Design review of a nanobody against O-succinylbenzoate synthase

This site on O-succinylbenzoate synthase from Bacillales poses a mixed chemical problem: a binder must cover aromatic and aliphatic side chains while accommodating the acidic residues and exposed backbone beside them. All structures here are computed, and each mutation's effect is inferred from a predicted complex rather than measured.

Target sequence: MLTNCSNHLQIFTEQTPFLSVSRIELFVIPALAVDATGHRVCLRLTSNQGIGWSELFASDTEDTIDLDRWSDLLQSFIGSVPLAPLDHFQYDKTDQDGRIIELFATAAQHILANSADSSTYKTNLEESVLRQRSVSYVSLD

Starting nanobody: QLQLVESGGGLVQAGGSMRLSCAASRNIKNFYVGWHRQAPGKQRELVAKILFSLTGYADSVKGRFTISRDNTKNTVYLQMNSLKVEDTAVYYCAAAKINSETLYWGQGTQVTVSS

The predicted pose of the binder on its target:
């Protein structure tokens, strides 16, 4: 058994998987949901373990898309990111920090669950359509 | 590289309130910050954590403790209400940058809750 050397070698956890994040992209696309108009915000996460995707819907009437703030927050996740410290936070759909951190975490989980899968091929085809349909686009590296 | 200094501890009666401060030597906007405590004879445990505006709490303190941060002062706070004798411990502040493996610890501040 690993004795918990509760010391200087851990970042809040015993075992911390890392993801080497090289690029984060946001695609903002006009969209309809049930009973609402708004935008899909799609996040593409590029890492040493593959590409992950996540999305959320932002209602025109109830939500605010703040790409400058989201970009500032996401820039902190470029590099060698330990994923375990992201666990067990309270996510609130009305909290901009929570929404974008959850979006990142979902894309990271997609990478971990689907590494070496053919889903990367389908994702690449959809990217060109997403870029073409986006009213706003951000790329961070 | 990063120094953390806790303050605000002391003696308080059960049911009382106390606020701890963790002052950082530089900007900690992009850091995980957590409050830990160690009671006599027990292992150190995470009490509360904050990343940007996101917070998380141990079950034993949920609803009584609130973590917050002021990035303009490079300071993280722990507001402790409805204190119990079992909250007696040394409280430590810890921080780690999001995209780094380095963990920094403060020296601790004693909190004693008397009945």
């Amino acid at each position: 058994m690993l004795t918990n050397c509760s010391n200087h070698l851990q970042i809040f956890t015993e075992q911390t998987p890392f993801l080497s994040v090289s690029r984060i992209e946001l695609f903002v696309i006009p969209a309809l949901a049930v009973d609402a108009t708004g935008h899909r915000v799609c996040l593409r996460l590029t890492s040493n373990q593959g590409i992950g995707w996540s999305e959320l819907f932002a209602s025109d009437t109830e939500d605010t898309i703040d790409l400058d703030r989201w970009s500032d927050l996401l820039q902190s996740f470029i590099g060698s990111v330990p994923l375990a410290p992201l666990d067990h936070f309270q996510y609130d759909k009305t909290d901009q920090d929570g929404r974008i951190i959850e979006l990142f975490a979902t894309a990271a989980q997609h990478i971990l669950a689907n590494s070496a899968d053919s889903s990367t091929y389908k994702t690449n085809l959809e990217e060109s359509v997403l870029r073409q349909r986006s009213v706003s686009y951000v790329s961070l590296d | 590289q990063l120094q953390l200094v806790e303050s605000g501890g002391g003696l308080v009666q059960a049911g009382g309130s106390m606020r701890l401060s963790c002052a950082a030597s530089r900007n900690i906007k992009n850091f995980y910050v957590g409050w830990h405590r160690q009671a006599p004879g027990k292992q150190r445990e995470l009490v509360a954590k904050i990343l940007f505006s996101l917070t998380g709490y141990a079950d034993s303190v949920k609803g009584r403790f609130t973590i917050s941060r002021d990035n303009t002062k490079n300071t993280v706070y722990l507001q402790m209400n409805s204190l119990k004798v079992e909250d007696t411990a040394v409280y430590y502040c810890a921080a780690a940058k999001i995209n780094s493996e380095t963990l920094y610890w403060g020296q601790g501040t004693q909190v004693t809750v008397s009945s």

Numbering is sequential along each chain and follows no antibody scheme. Each mutant is made from and compared with the incumbent, the best design so far.

Introducing Y32F in CDR1 is predicted to leave binding about the same. The ring still meets target Phe12, Pro85, Leu86 and Phe89 and adds Pro82, while the binder's framework gains contacts around target Phe12. The hydroxyl appears dispensable, but the starting design remains the incumbent.

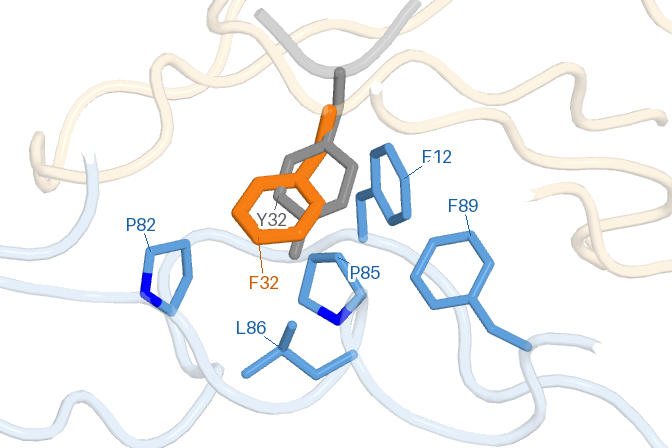
Y32F is shown with the old side chain gray, the new one orange, and target Phe12, Pro82, Pro85, Leu86 and Phe89 blue. Dashes in these pictures mark polar contacts in a single prediction; only those that persist from model to model count as bonds in the text.

I'd call I98V in CDR3 neutral for predicted binding. The shorter side chain stays against target Ser76 but no longer reaches Phe77, apparently at little cost. The incumbent keeps Ile98.

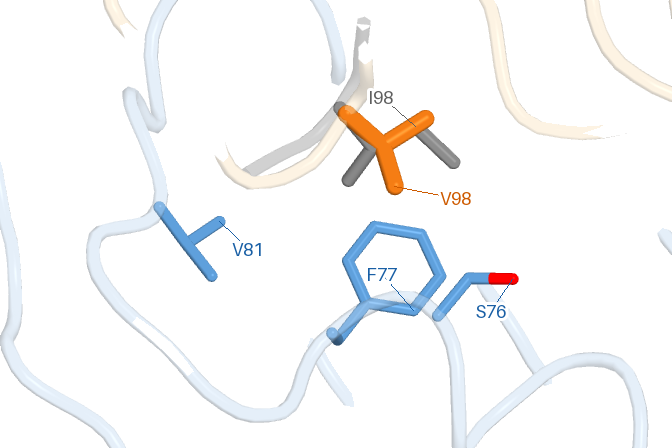
I98V is shown beside target Ser76, Phe77 and Val81.

With Y32V, the nanobody is expected to bind much as before. Valine retains target Phe12 and Pro85 while giving up Leu86 and Phe89, which suggests that a small nonpolar group can stand in for the ring. The incumbent is unchanged.

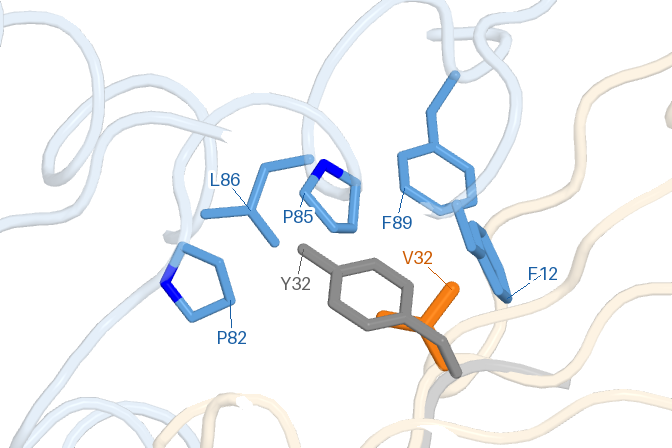
Y32V is shown among target Phe12, Pro82, Pro85, Leu86 and Phe89.

For predicted binding, S53D in CDR2 is harmful. Serine hydrogen-bonds to target Asp95 and Asp97, whereas aspartate loses those bonds and brings a negative charge close to both. Repulsion is a likely cause, and serine stays.

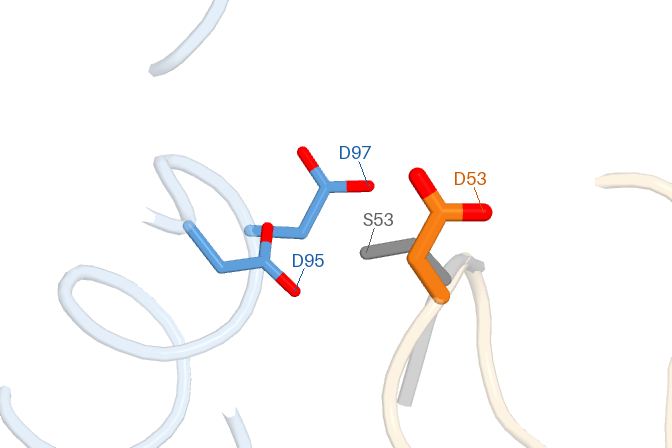
S53D is shown beside target Asp95 and Asp97.

The computed effect of I98T is an increase in binding. Threonine preserves isoleucine's contacts with target Ser76 and Phe77 and adds a hydrogen bond to the Ser76 backbone. Binder Tyr57 also comes against target Gln90. Since the similarly sized valine makes little difference, the hydroxyl probably supplies the gain. This mutant becomes the incumbent.

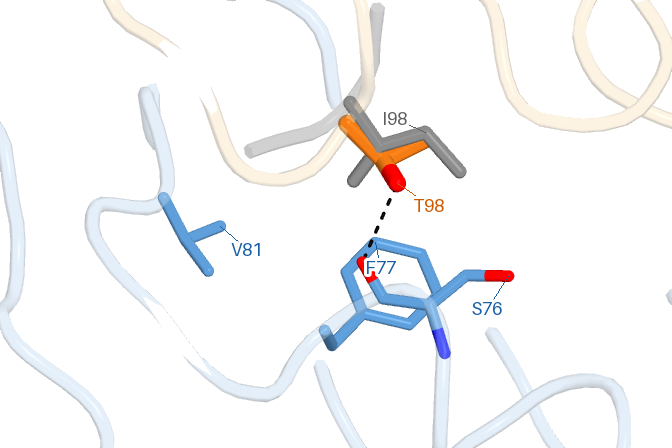
I98T is shown with target Ser76, Phe77 and Val81.

Introducing Y32R is predicted to lower binding. Arginine touches target Phe12 and Pro85 but loses tyrosine's contacts with Leu86 and Phe89, and binder Tyr57 leaves target Gln90. Valine has the same partners as arginine without a penalty, so the likelier problem is a long, charged side chain in a nonpolar patch. The mutation is dropped.

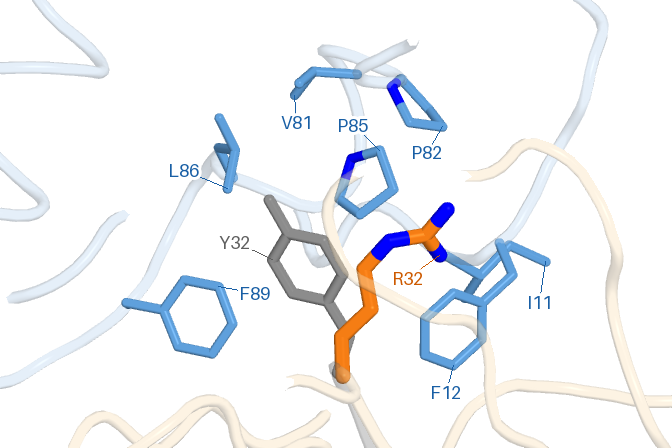
Y32R is shown among target residues including Phe12, Pro85, Leu86 and Phe89.

I'd call L54P in CDR2 a heavy loss for predicted binding. Leucine rests against target Phe89, Gly98 and Ile101, but the proline mutant cannot be placed reliably on the target. Proline restricts the backbone and removes its amide hydrogen, so it may distort the loop. The incumbent stands.

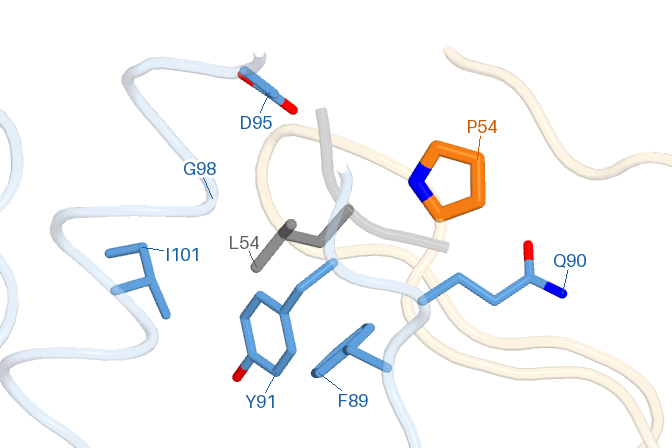
L54P is laid onto the incumbent's pose near target Phe89, Tyr91, Gly98 and Ile101.

With L51F, also in CDR2, the nanobody is expected to bind far worse. Leucine touches target Phe89, and the ring reaches Phe77 and Ile101 as well. However, binder Asn30 loses its hydrogen bond to target Ser76, and binder Phe52 and Tyr57 part from target Phe77 and Gln90, respectively. The extra bulk seems to displace its neighbors, and leucine stays.

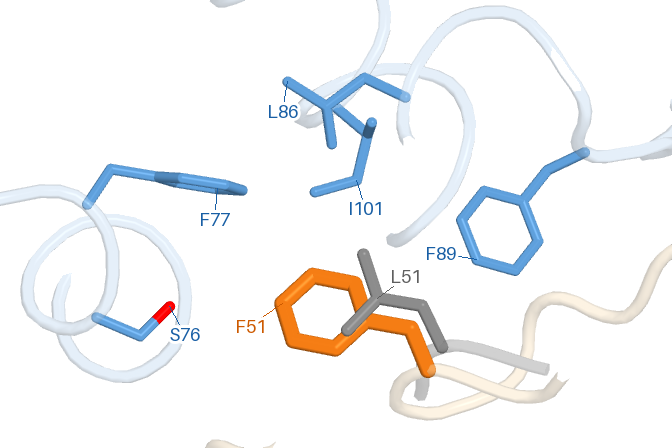
L51F is shown with target Ser76, Phe77, Leu86, Phe89 and Ile101.

For modelled binding, L103P in CDR3 is very harmful. Leucine lies against target Phe12, while the mutant yields no trustworthy arrangement from which to read contacts. A disturbed backbone at the end of CDR3 is plausible. The mutation is not kept.

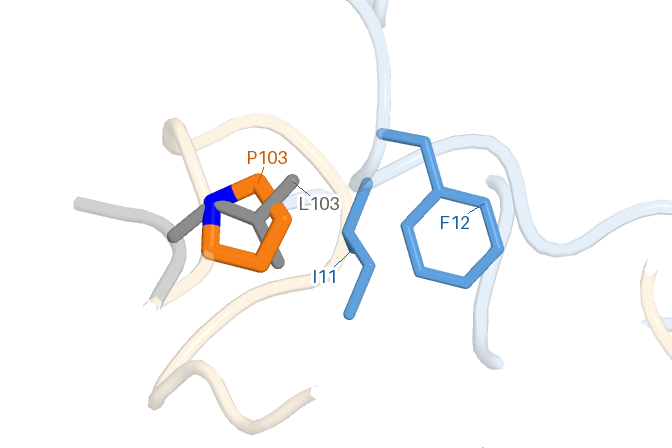
L103P is laid onto the incumbent's pose beside target Ile11 and Phe12.

The computed effect of S53N on binding is negligible. Asparagine hydrogen-bonds to target Asp95 as serine does, and binder Tyr32 regains target Phe12. Set beside the aspartate result, this suggests that the acidic spot accepts neutral donors of either size. The incumbent keeps serine.

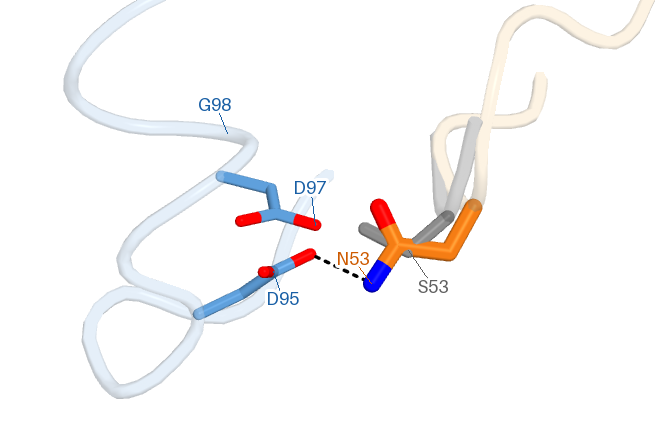
S53N is shown beside target Asp95, Asp97 and Gly98.

Introducing Y32F/S100G is predicted to raise binding. Binder Phe32 adds target Phe12 and Pro82 to tyrosine's contacts, while Gly100 in CDR3 keeps serine's backbone-to-backbone hydrogen bond with target Ser80. Fuller nonpolar coverage or a more accommodating loop could contribute. Y32F alone is neutral in the starting design and S100G is untested alone, so neither can take the credit. Both enter the incumbent.

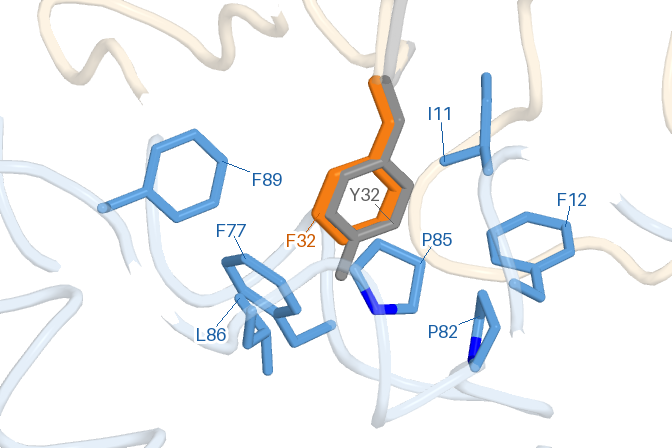
Y32F is shown among target residues including Phe12, Pro82, Pro85, Leu86 and Phe89.

I'd call L54V a winner for predicted binding. Valine keeps target Phe89, Gly98 and Ile101 and adds Tyr91, while binder Leu51 gains target Phe77. Leucine also reaches that tyrosine in the starting design, so the contact is an incomplete explanation, and the compact side chain may simply seat CDR2 better. Val54 is carried forward.

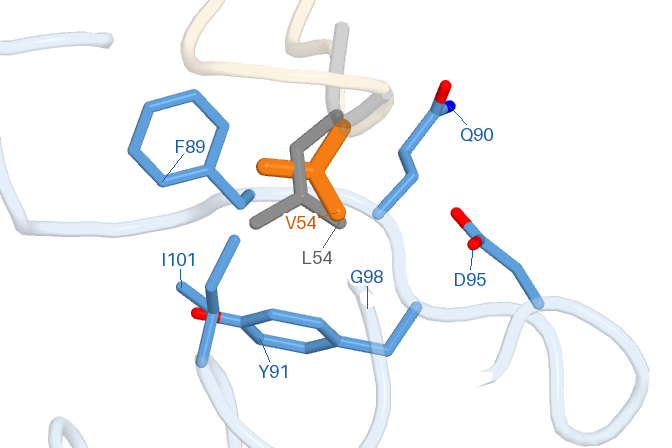
L54V is shown near target Phe89, Tyr91, Gly98 and Ile101.

With L103A, the nanobody is expected to bind worse. Leucine now spans target Phe12, Thr13 and Glu14, but alanine reaches only Phe12. Binder His36, Leu46 and Lys49 also lose interactions with that phenylalanine, suggesting that leucine steadies the whole patch. A salt bridge from binder Lys29 to target Asp72 does not compensate, and the incumbent stands.

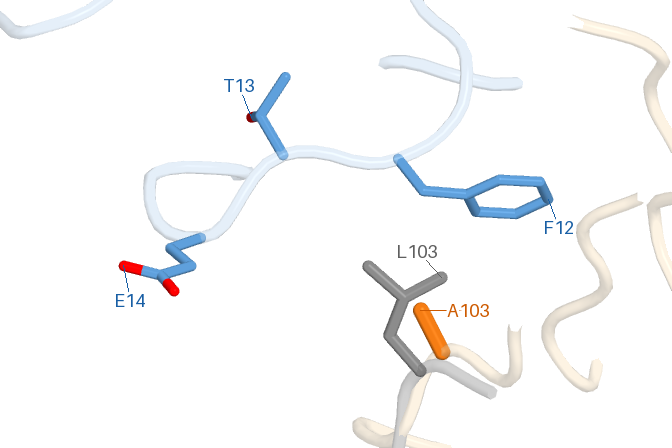
L103A is shown beside target Phe12, Thr13 and Glu14.

For predicted binding, V54L/T98I is very harmful. Restoring these starting residues leaves position 54 with the same partners but removes the hydrogen bond from position 98 to target Ser76. Binder Phe32 loses target Pro82, and binder His36 and Leu46 lose interactions with target Phe12, although binder Lys29 gains its salt bridge. The result agrees with the earlier single mutations, but the loss cannot be apportioned. Val54 and Thr98 stay in the incumbent.

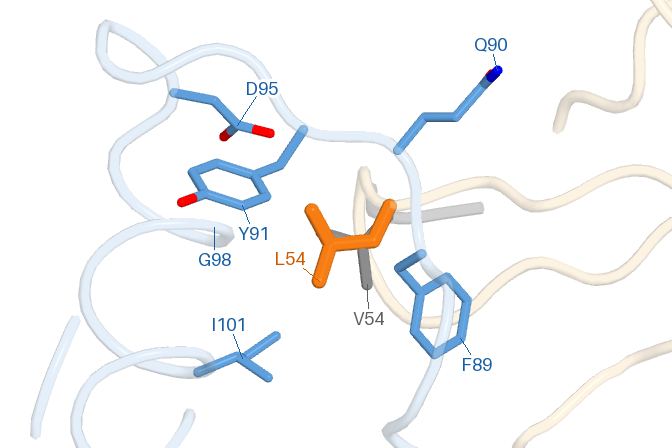
V54L is shown near target Phe89, Tyr91, Gly98 and Ile101.

The computed effect of Y57D in CDR2 is a decrease in binding. Tyrosine only grazes target Leu9 and Gln90, and aspartate grazes just Gln90, so local contacts explain little. The cost may be indirect: binder His36, Leu46 and Lys49 lose interactions with target Phe12, even as binder Ala96 meets it and Lys29 forms its salt bridge. Tyrosine is retained.

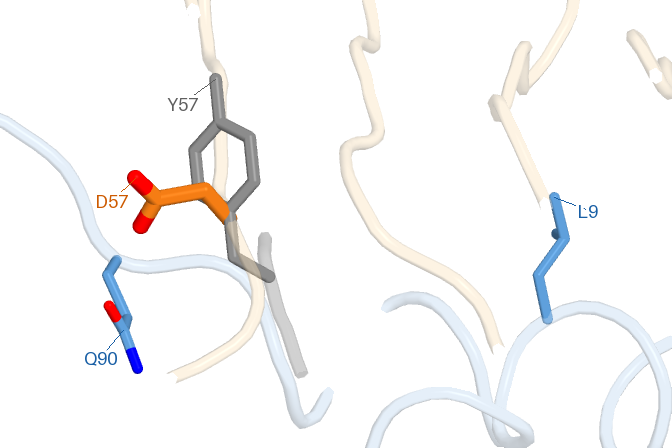
Y57D is shown with target Leu9 and Gln90.

Introducing L103W is predicted to lower binding. Tryptophan trades target Glu14 for Pro85 and hydrogen-bonds to the backbone of Phe12 and Thr13, while binder Phe52 and Ser53 gain contacts with target Asp97. These additions do not explain the decline, though fitting the large ring may carry a cost. Leucine stays.

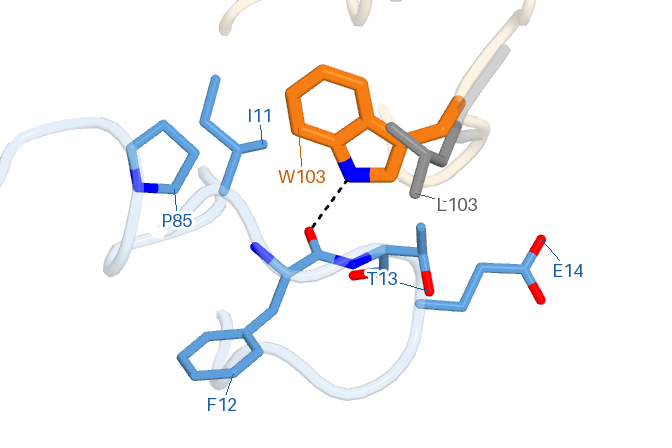
L103W is shown with target Ile11, Phe12, Thr13, Glu14 and Pro85.

The best design is Y32F/L54V/I98T/S100G, which has a confidently modelled interface and is predicted to bind far better than the starting nanobody.

Final sequence: QLQLVESGGGLVQAGGSMRLSCAASRNIKNFFVGWHRQAPGKQRELVAKILFSVTGYADSVKGRFTISRDNTKNTVYLQMNSLKVEDTAVYYCAAAKTNGETLYWGQGTQVTVSS

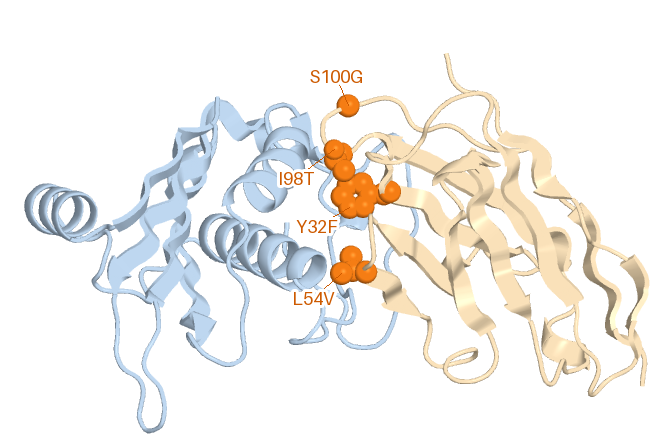
The final complex is shown with the target pale blue, the binder pale orange and the mutated side chains as orange spheres.

The predictions favor a binder that covers this target's nonpolar surface with closely fitted side chains. Around target Phe77, Phe89 and Ile101, that means binder Leu51 over phenylalanine and Val54 over leucine, alongside the unvaried Phe52. At target Phe12, binder Leu103 does better than either alanine or tryptophan, with framework His36 and Leu46 also in contact. Binder position 32 accepts tyrosine, phenylalanine or valine, and the best design pairs Phe32 with Gly100.

At the polar positions, the predictions favor neutral hydrogen-bond donors: binder Thr98 against the backbone of target Ser76, and serine or asparagine at binder position 53 against target Asp95. They disfavor aspartate at binder positions 53 and 57, arginine at 32 and proline at 54 and 103, and they give no reason to choose a bulkier residue merely because it makes more contacts.